The target was a cupin from Planctomycetota.

Target sequence: MAGVGTKKVFEDDLISVWHMDLEPGEEVGQHTHKRDYVVRIVAGATLEVFGPEGESLGTVDFEAGGAVSFRIDGDQITADRPGYPVVPATHNARNVGTTTFREVLIEFKT

Starting nanobody (VHH), numbered sequentially along the chain: QVQLVESGGGLVQAEGSLRLSCLVSGDSFSDDNMGWYRQAPGKQREFVARIDEDDNPYYADSVRGRFTISKDNSKKTLYLQMGSLQPEDTAVYYCRLQSYDEYWGQGTQVTVSS

Here is the predicted structure of the unmutated complex.
């Protein structure tokens, strides 16, 4: 099972911080979110999301800037704003665009 | 200081094989994310294969089943075994290492003739 990003860059008792850097065609790998998190998109791209059985759940266009908070609700994830689909907590994502995707993800332990 | 040096590229006929190597110096190697990426002329750099900190491999759909990524921690070397090569695999192949910082090699040219 992959991590929630491509590289964990910080961790203490309160949070984990991950980078997710995906070149065109790159996937993060199937992973499970168990904790609420916030993402900041550093460089945007279009990601295709896949459910736990590999089924496509559609694409999401991410634009650089701002931050989005995500909450784990049972086996699903919901965002703090419209424009983001509800997805399973276990999923994979692949950069299907033509530019590098970069995000910082902060995972809360409490 | 981290340095990455790719080797093993060259000219090969379609259906041929090549093995790329990426020698890493100046880093512990075993705990880093590492991968291969390629760029054809006039195109954006694209993902080929990655191996994560837990040694799980990931492949682009276009190379799955034909390419194998691996590493040798004792030699601090990342490998890409490329089989069933096709002309569309022609590109400069880059080694990437992700630690706290991101490092790229200079690239090695792979040219597949029909």
């Amino acid at each position: 099972m992959a991590g929630v990003g491509t590289k964990k860059v910080f961790e203490d008792d309160l949070i984990s911080v991950w980078h997710m850097d995906l070149e065109p065609g790159e996937e993060v790998g199937q992973h499970t979110h168990k904790r609420d998190y916030v993402v900041r998109i550093v460089a945007g791209a279009t990601l295709e999301v896949f459910g736990p059985e590999g089924e496509s759940l559609g694409t999401v266009d991410f634009e650089a800037g701002g931050a989005v908070s995500f909450r784990i609700d049972g086996d699903q994830i919901t965002a703090d704003r419209p424009g983001y689909p509800v997805v399973p907590a276990t999923h994979n994502a692949r950069n299907v665009g033509t530019t590098t995707f970069r995000e910082v993800l902060i995972e809360f332990k409490t | 200081q981290v340095q990455l040096v790719e080797s093993g590229g060259g000219l090969v006929q379609a259906e041929g094989s090549l093995r790329l190597s990426c020698l890493v110096s100046g880093d512990s190697f075993s705990d880093d994310n590492m991968g291969w990426y390629r760029q054809a002329p006039g195109k954006q750099r694209e993902f080929v294969a990655r191996i994560d900190e837990d040694d799980n491999p990931y492949y682009a759909d276009s190379v799955r089943g034909r390419f194998t990524i691996s590493k040798d921690n004792s030699k601090k070397t990342l490998y890409l075994q490329m089989g069933s090569l096709q002309p569309e695999d022609t590109a400069v192949y880059y080694c990437r290492l992700q630690s706290y910082d991101e490092y790229w090699g200079q690239g090695t040219q792979v040219t597949v003739s029909s």

All structures and binding effects described here were computed predictions, and none came from an experiment.

Round 1 introduced E102I in the binder's CDR3. The glutamate had formed a salt bridge with the target's R102, but it also lay near the like-charged target residue E23. The change was predicted to improve binding, and the variant became the current lead. I102 rested against target D21. Elsewhere in the binder, Q98 gained a hydrogen bond to T6 and W104 settled against E23, while R45 lost its salt bridge with E23. Removing a negative charge from this acidic patch probably outweighed the lost ion pairs.

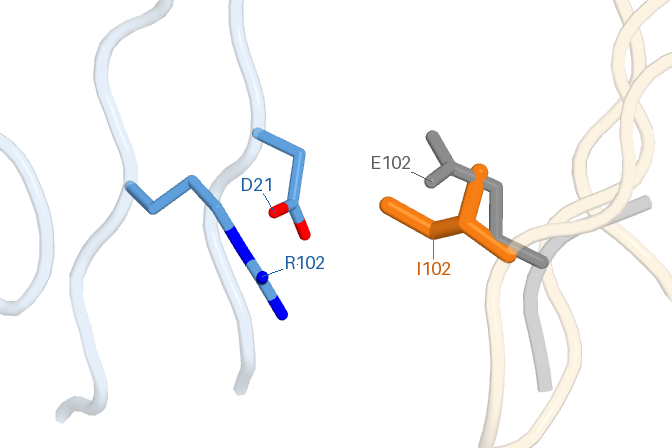
E102I with target residues D21 and R102, showing the old side chain in gray, the new one in orange and the target's residues in blue. These views use one predicted model apiece and draw its polar contacts as dashes; the discussion ignores those that don't recur across predictions.

In round 2, Y59D replaced a CDR2 tyrosine that only grazed the target's E27. The aspartate was predicted to impair binding and was not kept. Its contact with E27 was just as marginal, so the contacts did not explain the result. A negative charge near that glutamate, or the loss of the ring's support within the nanobody, may have contributed.

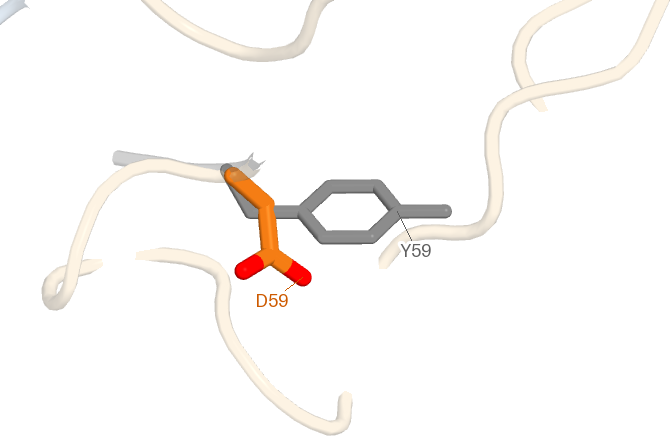
Close-up of Y59D, with no target residue near enough to be drawn.

Round 3 tested R50W in CDR2. The arginine formed a salt bridge with target E26 and hydrogen-bonded to the backbone of E27 and V28, all in one target loop. Tryptophan was predicted to impair binding severely, and the current lead was retained. The variant could not be placed reliably on the target. A rigid, uncharged ring presumably could not replace a flexible cation that engaged both a carboxylate and the neighboring backbone.

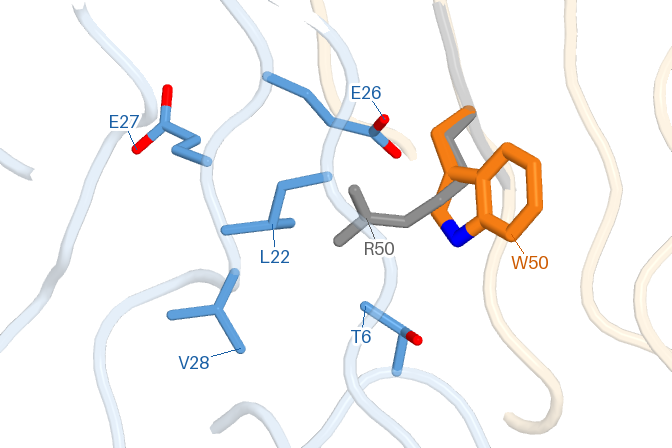
R50W laid onto the earlier design's pose, with target residues T6, L22, E26, E27 and V28.

The change in round 4 was Q98R, at a CDR3 glutamine that hydrogen-bonded to the target's T6 and D21 and lay against K7. It was predicted to impair binding and was discarded. R98 made a salt bridge with D21 and a hydrogen bond to H19, and touched T6 without hydrogen-bonding to it. Binder R45 regained its salt bridge with E23, but binder N33 lost its hydrogen bond to the T6 backbone. The longer side chain seemed to have gained ion pairs at the expense of a more valuable attachment to the T6 strand.

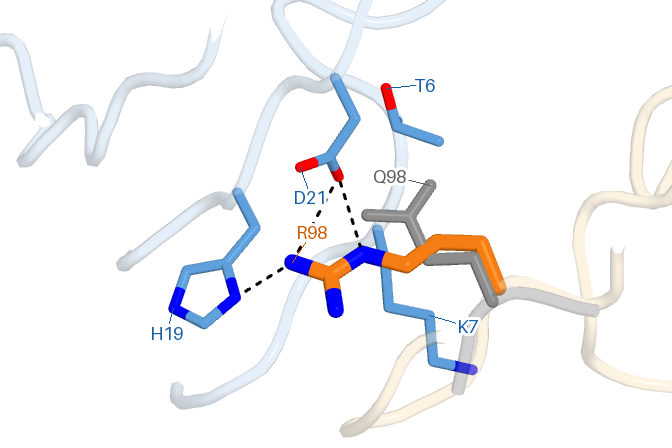
Q98R with target residues T6, K7, H19 and D21.

Round 5 made the CDR1 change D31E, where the aspartate took part in a backbone hydrogen bond with target K7. Predicted binding was essentially unchanged, and the current lead kept D31. E31 only brushed K7, which suggested that the original contact contributed little and that a longer acidic side chain added nothing.

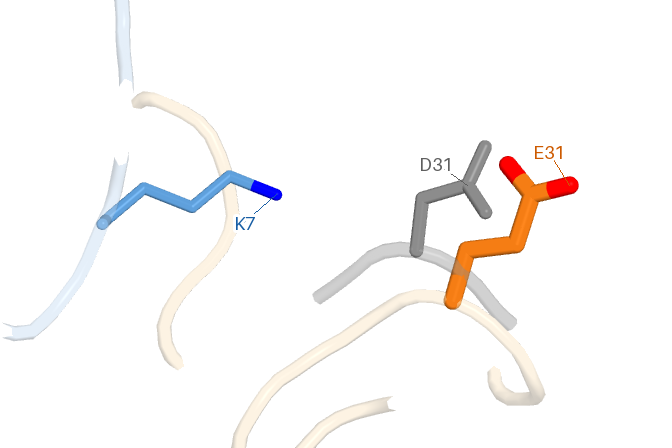
D31E with target residue K7.

Round 6 applied R50H to the binder arginine that held target E26 and the backbone of E27 and V28. This change was predicted to impair binding greatly and was dropped. No dependable binding arrangement emerged. Histidine is shorter than arginine and mostly uncharged at neutral pH, so it probably offered neither the reach nor the charge that the loop required.

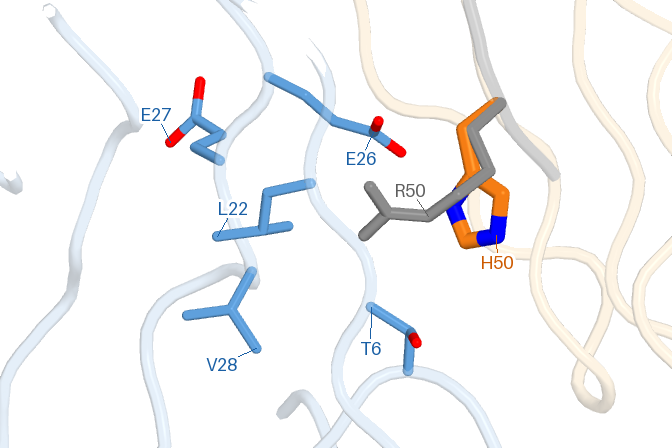
R50H superimposed on the earlier design's pose, with target residues T6, L22, E26, E27 and V28.

In round 7, Y58N replaced the CDR2 tyrosine that lay against the target's G29. The variant was set aside because asparagine was predicted to impair binding. N58 no longer covered G29 and made only a glancing contact with E27. Glycine leaves its backbone exposed, and a flat aromatic ring was likely a better cover for that surface than a short amide.

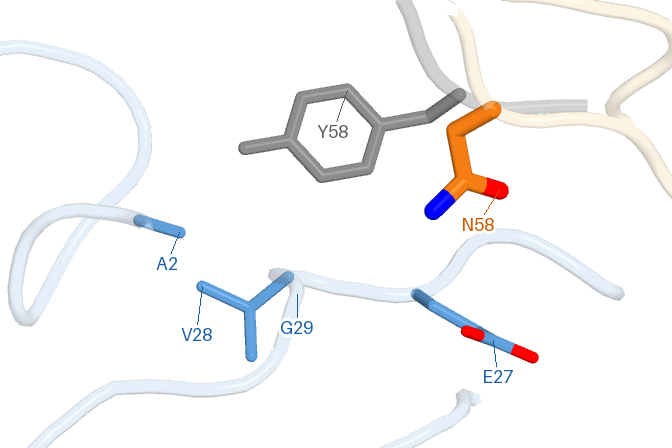
Y58N with target residues A2, E27, V28 and G29.

Round 8 examined R50M, again at the arginine that paired with target E26 and bonded to the adjacent backbone. Methionine was predicted to impair binding sharply and was not adopted. The position of this variant on the target was uncertain. Methionine is long and flexible but has no charge and no side-chain hydrogen-bond donor, which suggested that shape alone was insufficient here.

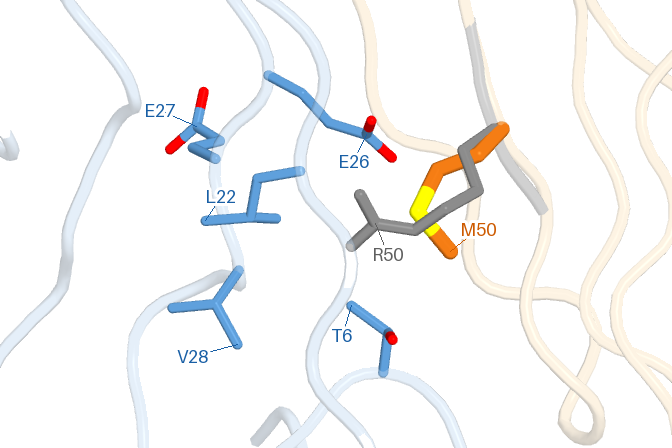
R50M placed in the earlier design's pose, with target residues T6, L22, E26, E27 and V28.

With R50G, round 9 removed the side chain that linked the binder to target E26, E27 and V28. The change was predicted to impair binding severely, leaving the current lead in place. Once more, no trustworthy complex was obtained. Because glycine adds no bulk, the result pointed to the loss of arginine's interactions, more than to crowding, as the problem shared by these substitutions.

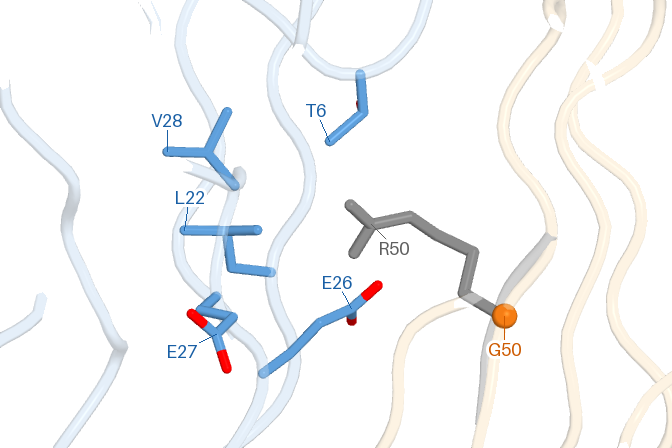
R50G overlaid on the earlier design's pose, with target residues T6, L22, E26, E27 and V28.

Round 10 introduced Y100V in CDR3, where the tyrosine rested against the target's V9. Valine was predicted to improve binding, and this variant, which also carried I102, became the current lead. V100 made only light contact with V9 and H19, and binder R64 came near the like-charged target residue R94. These contacts did not account for the gain. A compact, branched side chain may have suited the conformation of CDR3 better than the large ring.

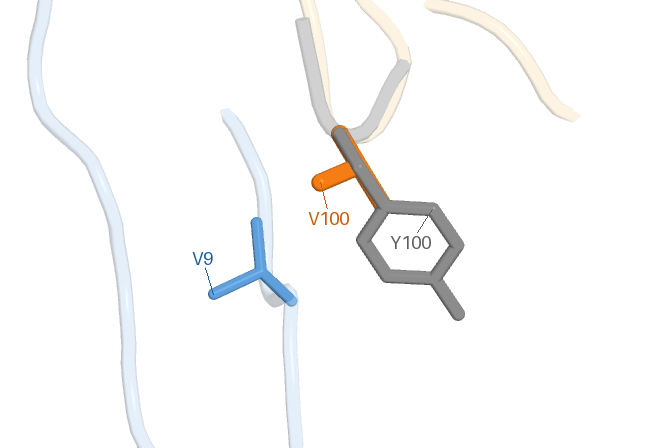
Y100V with target residue V9.

The change in round 11 was R50K, at the arginine bound to the target's E26 side chain and E27–V28 backbone. Lysine was predicted to leave binding about the same, and the current lead retained arginine. K50 lay against E26 and preserved both the salt bridge and the hydrogen bond to the E27 backbone, though not the bond to V28. Binder D32 gained a salt bridge with K7, while binder D61 lost one with R94. A positive charge on a long side chain thus appeared to be the key requirement, with the V28 bond dispensable.

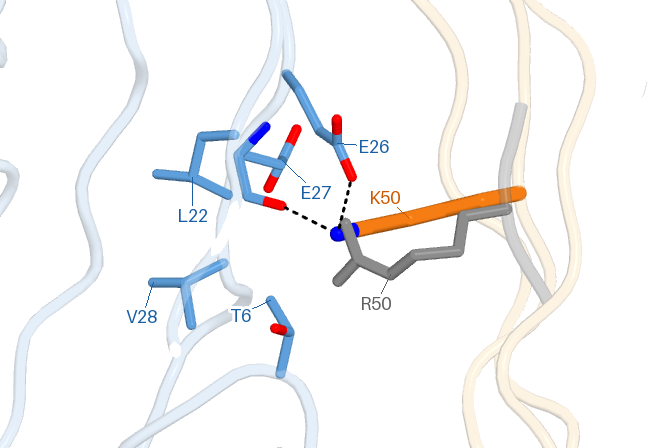
R50K with target residues T6, L22, E26, E27 and V28.

Round 12 repeated R50H, now in the presence of V100, with the arginine still engaging target E26, E27 and V28. As before, histidine was predicted to impair binding greatly and was rejected. The complex again had no well-defined arrangement, so the CDR3 change did not appear to have eased the dependence on a cation at position 50.

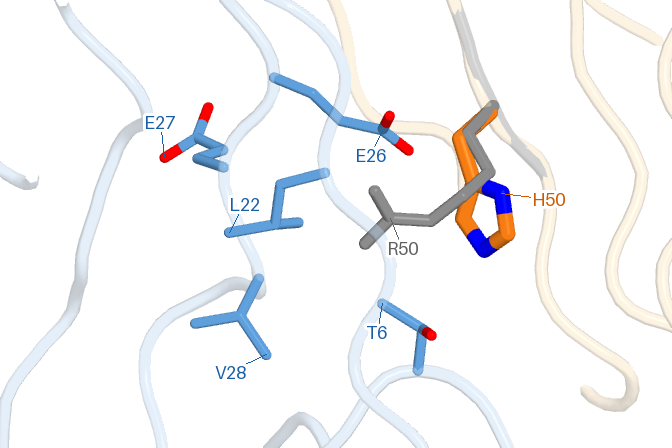
R50H laid onto the earlier design's pose, with target residues T6, L22, E26, E27 and V28.

In round 13, V100P replaced the CDR3 valine that lightly touched target V9 and H19. Proline was predicted to impair binding, so valine stayed. P100 sat more firmly against V9, and binder R64 was no longer near target R94, yet neither shift explained a loss. Proline restricts the backbone and lacks an amide hydrogen, which may have disturbed the loop. Both tyrosine and proline made closer contact with V9 than valine did and fared worse, suggesting that this contact was not decisive.

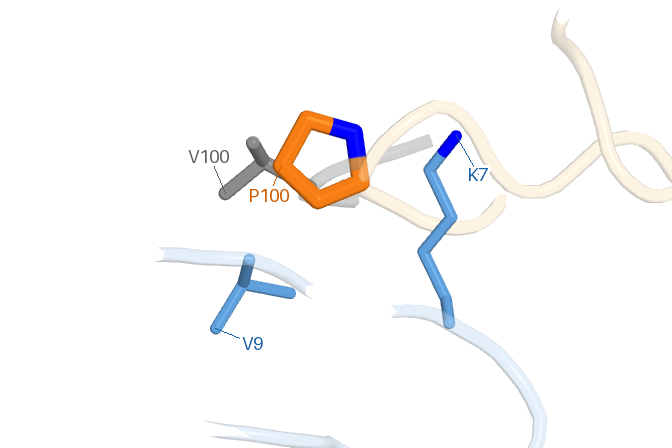
V100P with target residues K7 and V9.

Round 14 tested Y58D at the CDR2 ring covering the target's G29. Aspartate was predicted to impair binding severely and was not carried forward. The variant had no reliable placement on the target. Like asparagine, it removed the ring, but it also put a negative charge near target E27, which could explain the larger penalty.

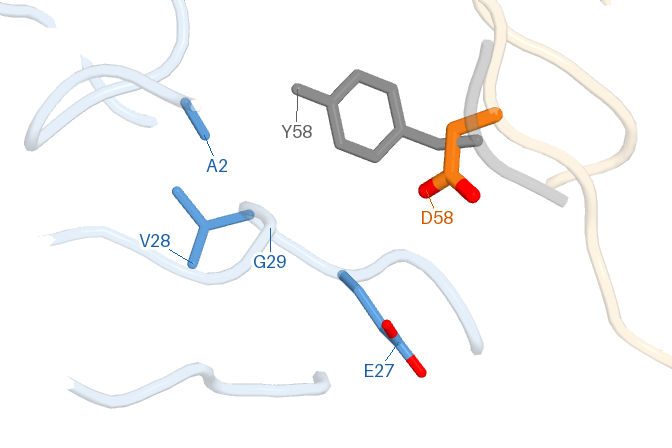
Y58D with target residues A2, E27, V28 and G29.

Round 15 made the CDR3 change R96N. This arginine had paired with target D21 in the starting design, and in the current lead it formed a salt bridge with E26. The change was predicted to impair binding greatly and was discarded. How the variant would sit on the target was left unresolved. A short, neutral amide probably could not substitute for a long cation among the acidic residues D21, E23 and E26.

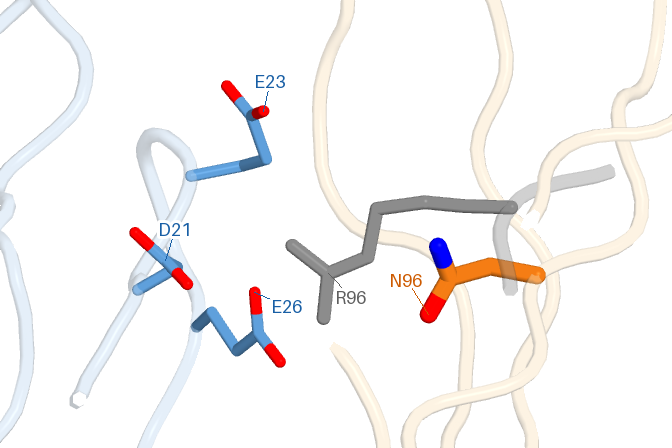
R96N with target residues D21, E23 and E26.

In round 16, Y58F removed the hydroxyl from the binder tyrosine lying against target G29. No appreciable change in binding was predicted, and the current lead kept tyrosine. F58 maintained the contact with G29, while binder D61 lost its salt bridge with target R94 and binder R64 was no longer close to that residue. Taken with the asparagine and aspartate variants, this suggested that the ring mattered and the hydroxyl did not.

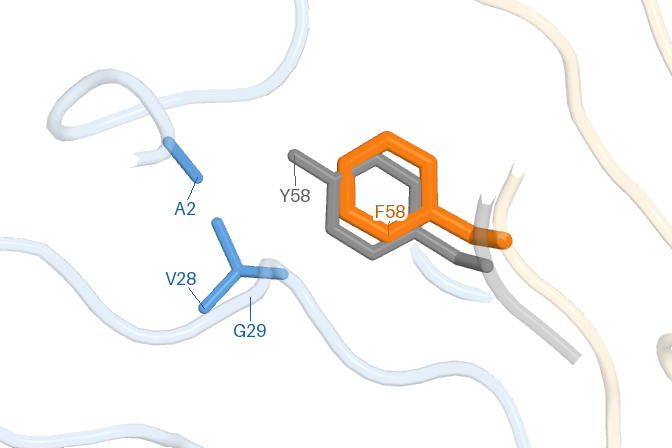
Y58F with target residues A2, V28 and G29.

Round 17 introduced N33D in CDR1, where the asparagine hydrogen-bonded to the backbone of target T6. Aspartate was predicted to impair binding sharply and was not retained. D33 still touched T6, but the hydrogen bond was gone. Salt bridges appeared between binder D32 and K7 and between binder R45 and E23, while D61 and R64 lost their contacts with target R94. Asparagine had probably donated a hydrogen bond to a backbone carbonyl, which a charged carboxylate of nearly the same shape could not do.

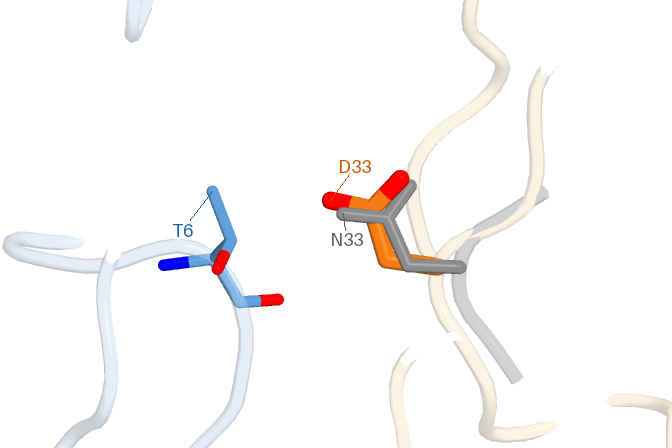
N33D with target residue T6.

Round 18 tested N33T at the same asparagine, with its hydrogen bond to the target's T6 backbone. Threonine was predicted to improve binding, and the variant became the current lead. T33 preserved the backbone bond. In CDR3, R96 gained a hydrogen bond to the backbone of target D21 and Q98 settled against D21, while binder R64 no longer lay near R94. The hydroxyl could still act as a donor, and the more compact side chain may have let CDR3 sit closer to the target.

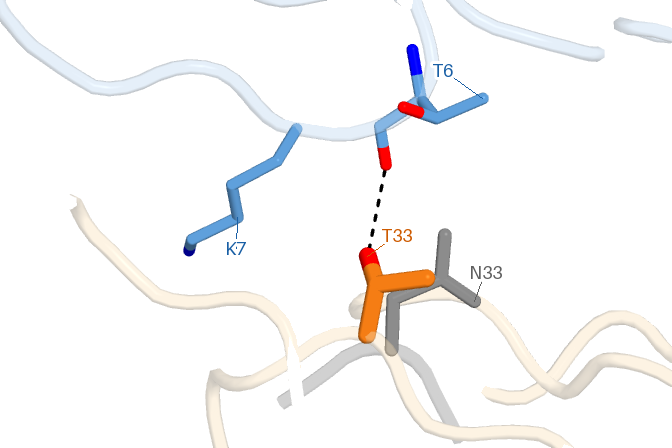
N33T with target residues T6 and K7.

The change in round 19 was R96G, at the CDR3 arginine that now bonded to the target's D21 backbone as well as pairing with E26. Glycine was predicted to impair binding and was not kept. G96 made no consistent contact with the target, and binder Q98 lost both its hydrogen bond to D21 and its packing there. As with asparagine, the loss of the long cation was the likely cause. The contacts did not show why the penalty was milder this time, and the two variants had been made on different leads.

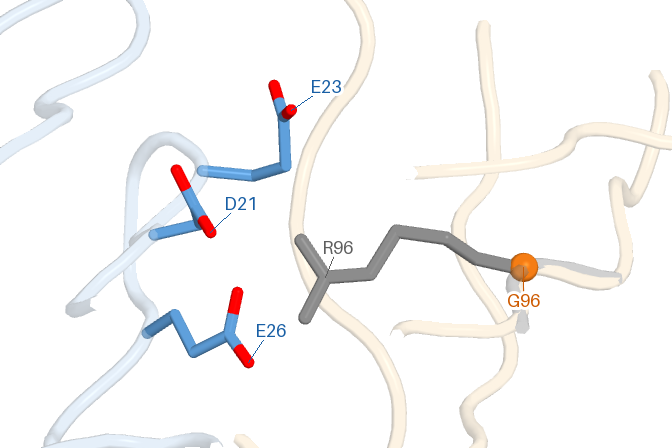
R96G with target residues D21, E23 and E26.

The best design overall was that of round 18, which combined E102I, Y100V and N33T. These changes were together predicted to improve binding greatly over the starting design, and the interface was modelled with confidence.

Final sequence: QVQLVESGGGLVQAEGSLRLSCLVSGDSFSDDTMGWYRQAPGKQREFVARIDEDDNPYYADSVRGRFTISKDNSKKTLYLQMGSLQPEDTAVYYCRLQSVDIYWGQGTQVTVSS

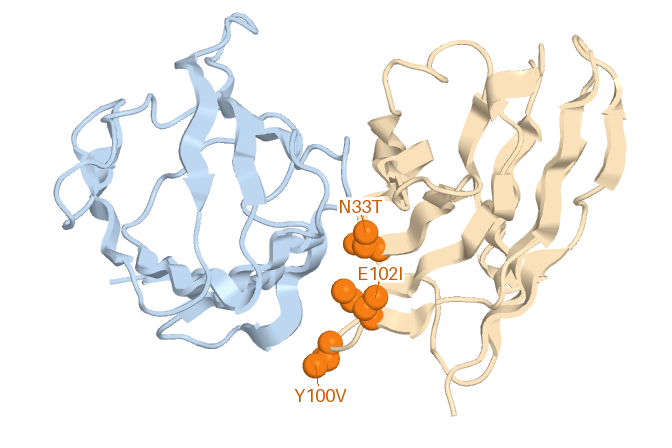
The whole final complex, with the target in pale blue, the binder in pale orange and the side chains that differ from the start as orange spheres.

For this target, the predictions favored long, positively charged side chains directed at the acidic surface around E26. Binder position 50 accepted arginine or lysine and none of the other residues tried, and position 96 did best with arginine. Position 58 favored an aromatic ring, either tyrosine or phenylalanine, over target G29. The same target loop was also held by binder Y37, which hydrogen-bonded to E26, by F47, which made a backbone hydrogen bond with P24, and by R64, which paired with E27. These residues were never varied, nor was E53, which paired with target K7, so their importance was untested.

Along the target's T6 and D21 strands, the predictions favored neutral side chains. These were a small hydrogen-bond donor at binder position 33, with threonine ahead of asparagine, glutamine over arginine at 98, valine at 100 and isoleucine at 102. Position 31 tolerated either aspartate or glutamate. The predictions argued against acidic residues at 33, 58, 59 and 102, proline at 100 and any loss of positive charge at 50 or 96. They also gave no reason to pursue new salt bridges at the cost of hydrogen bonding to the target's T6 backbone.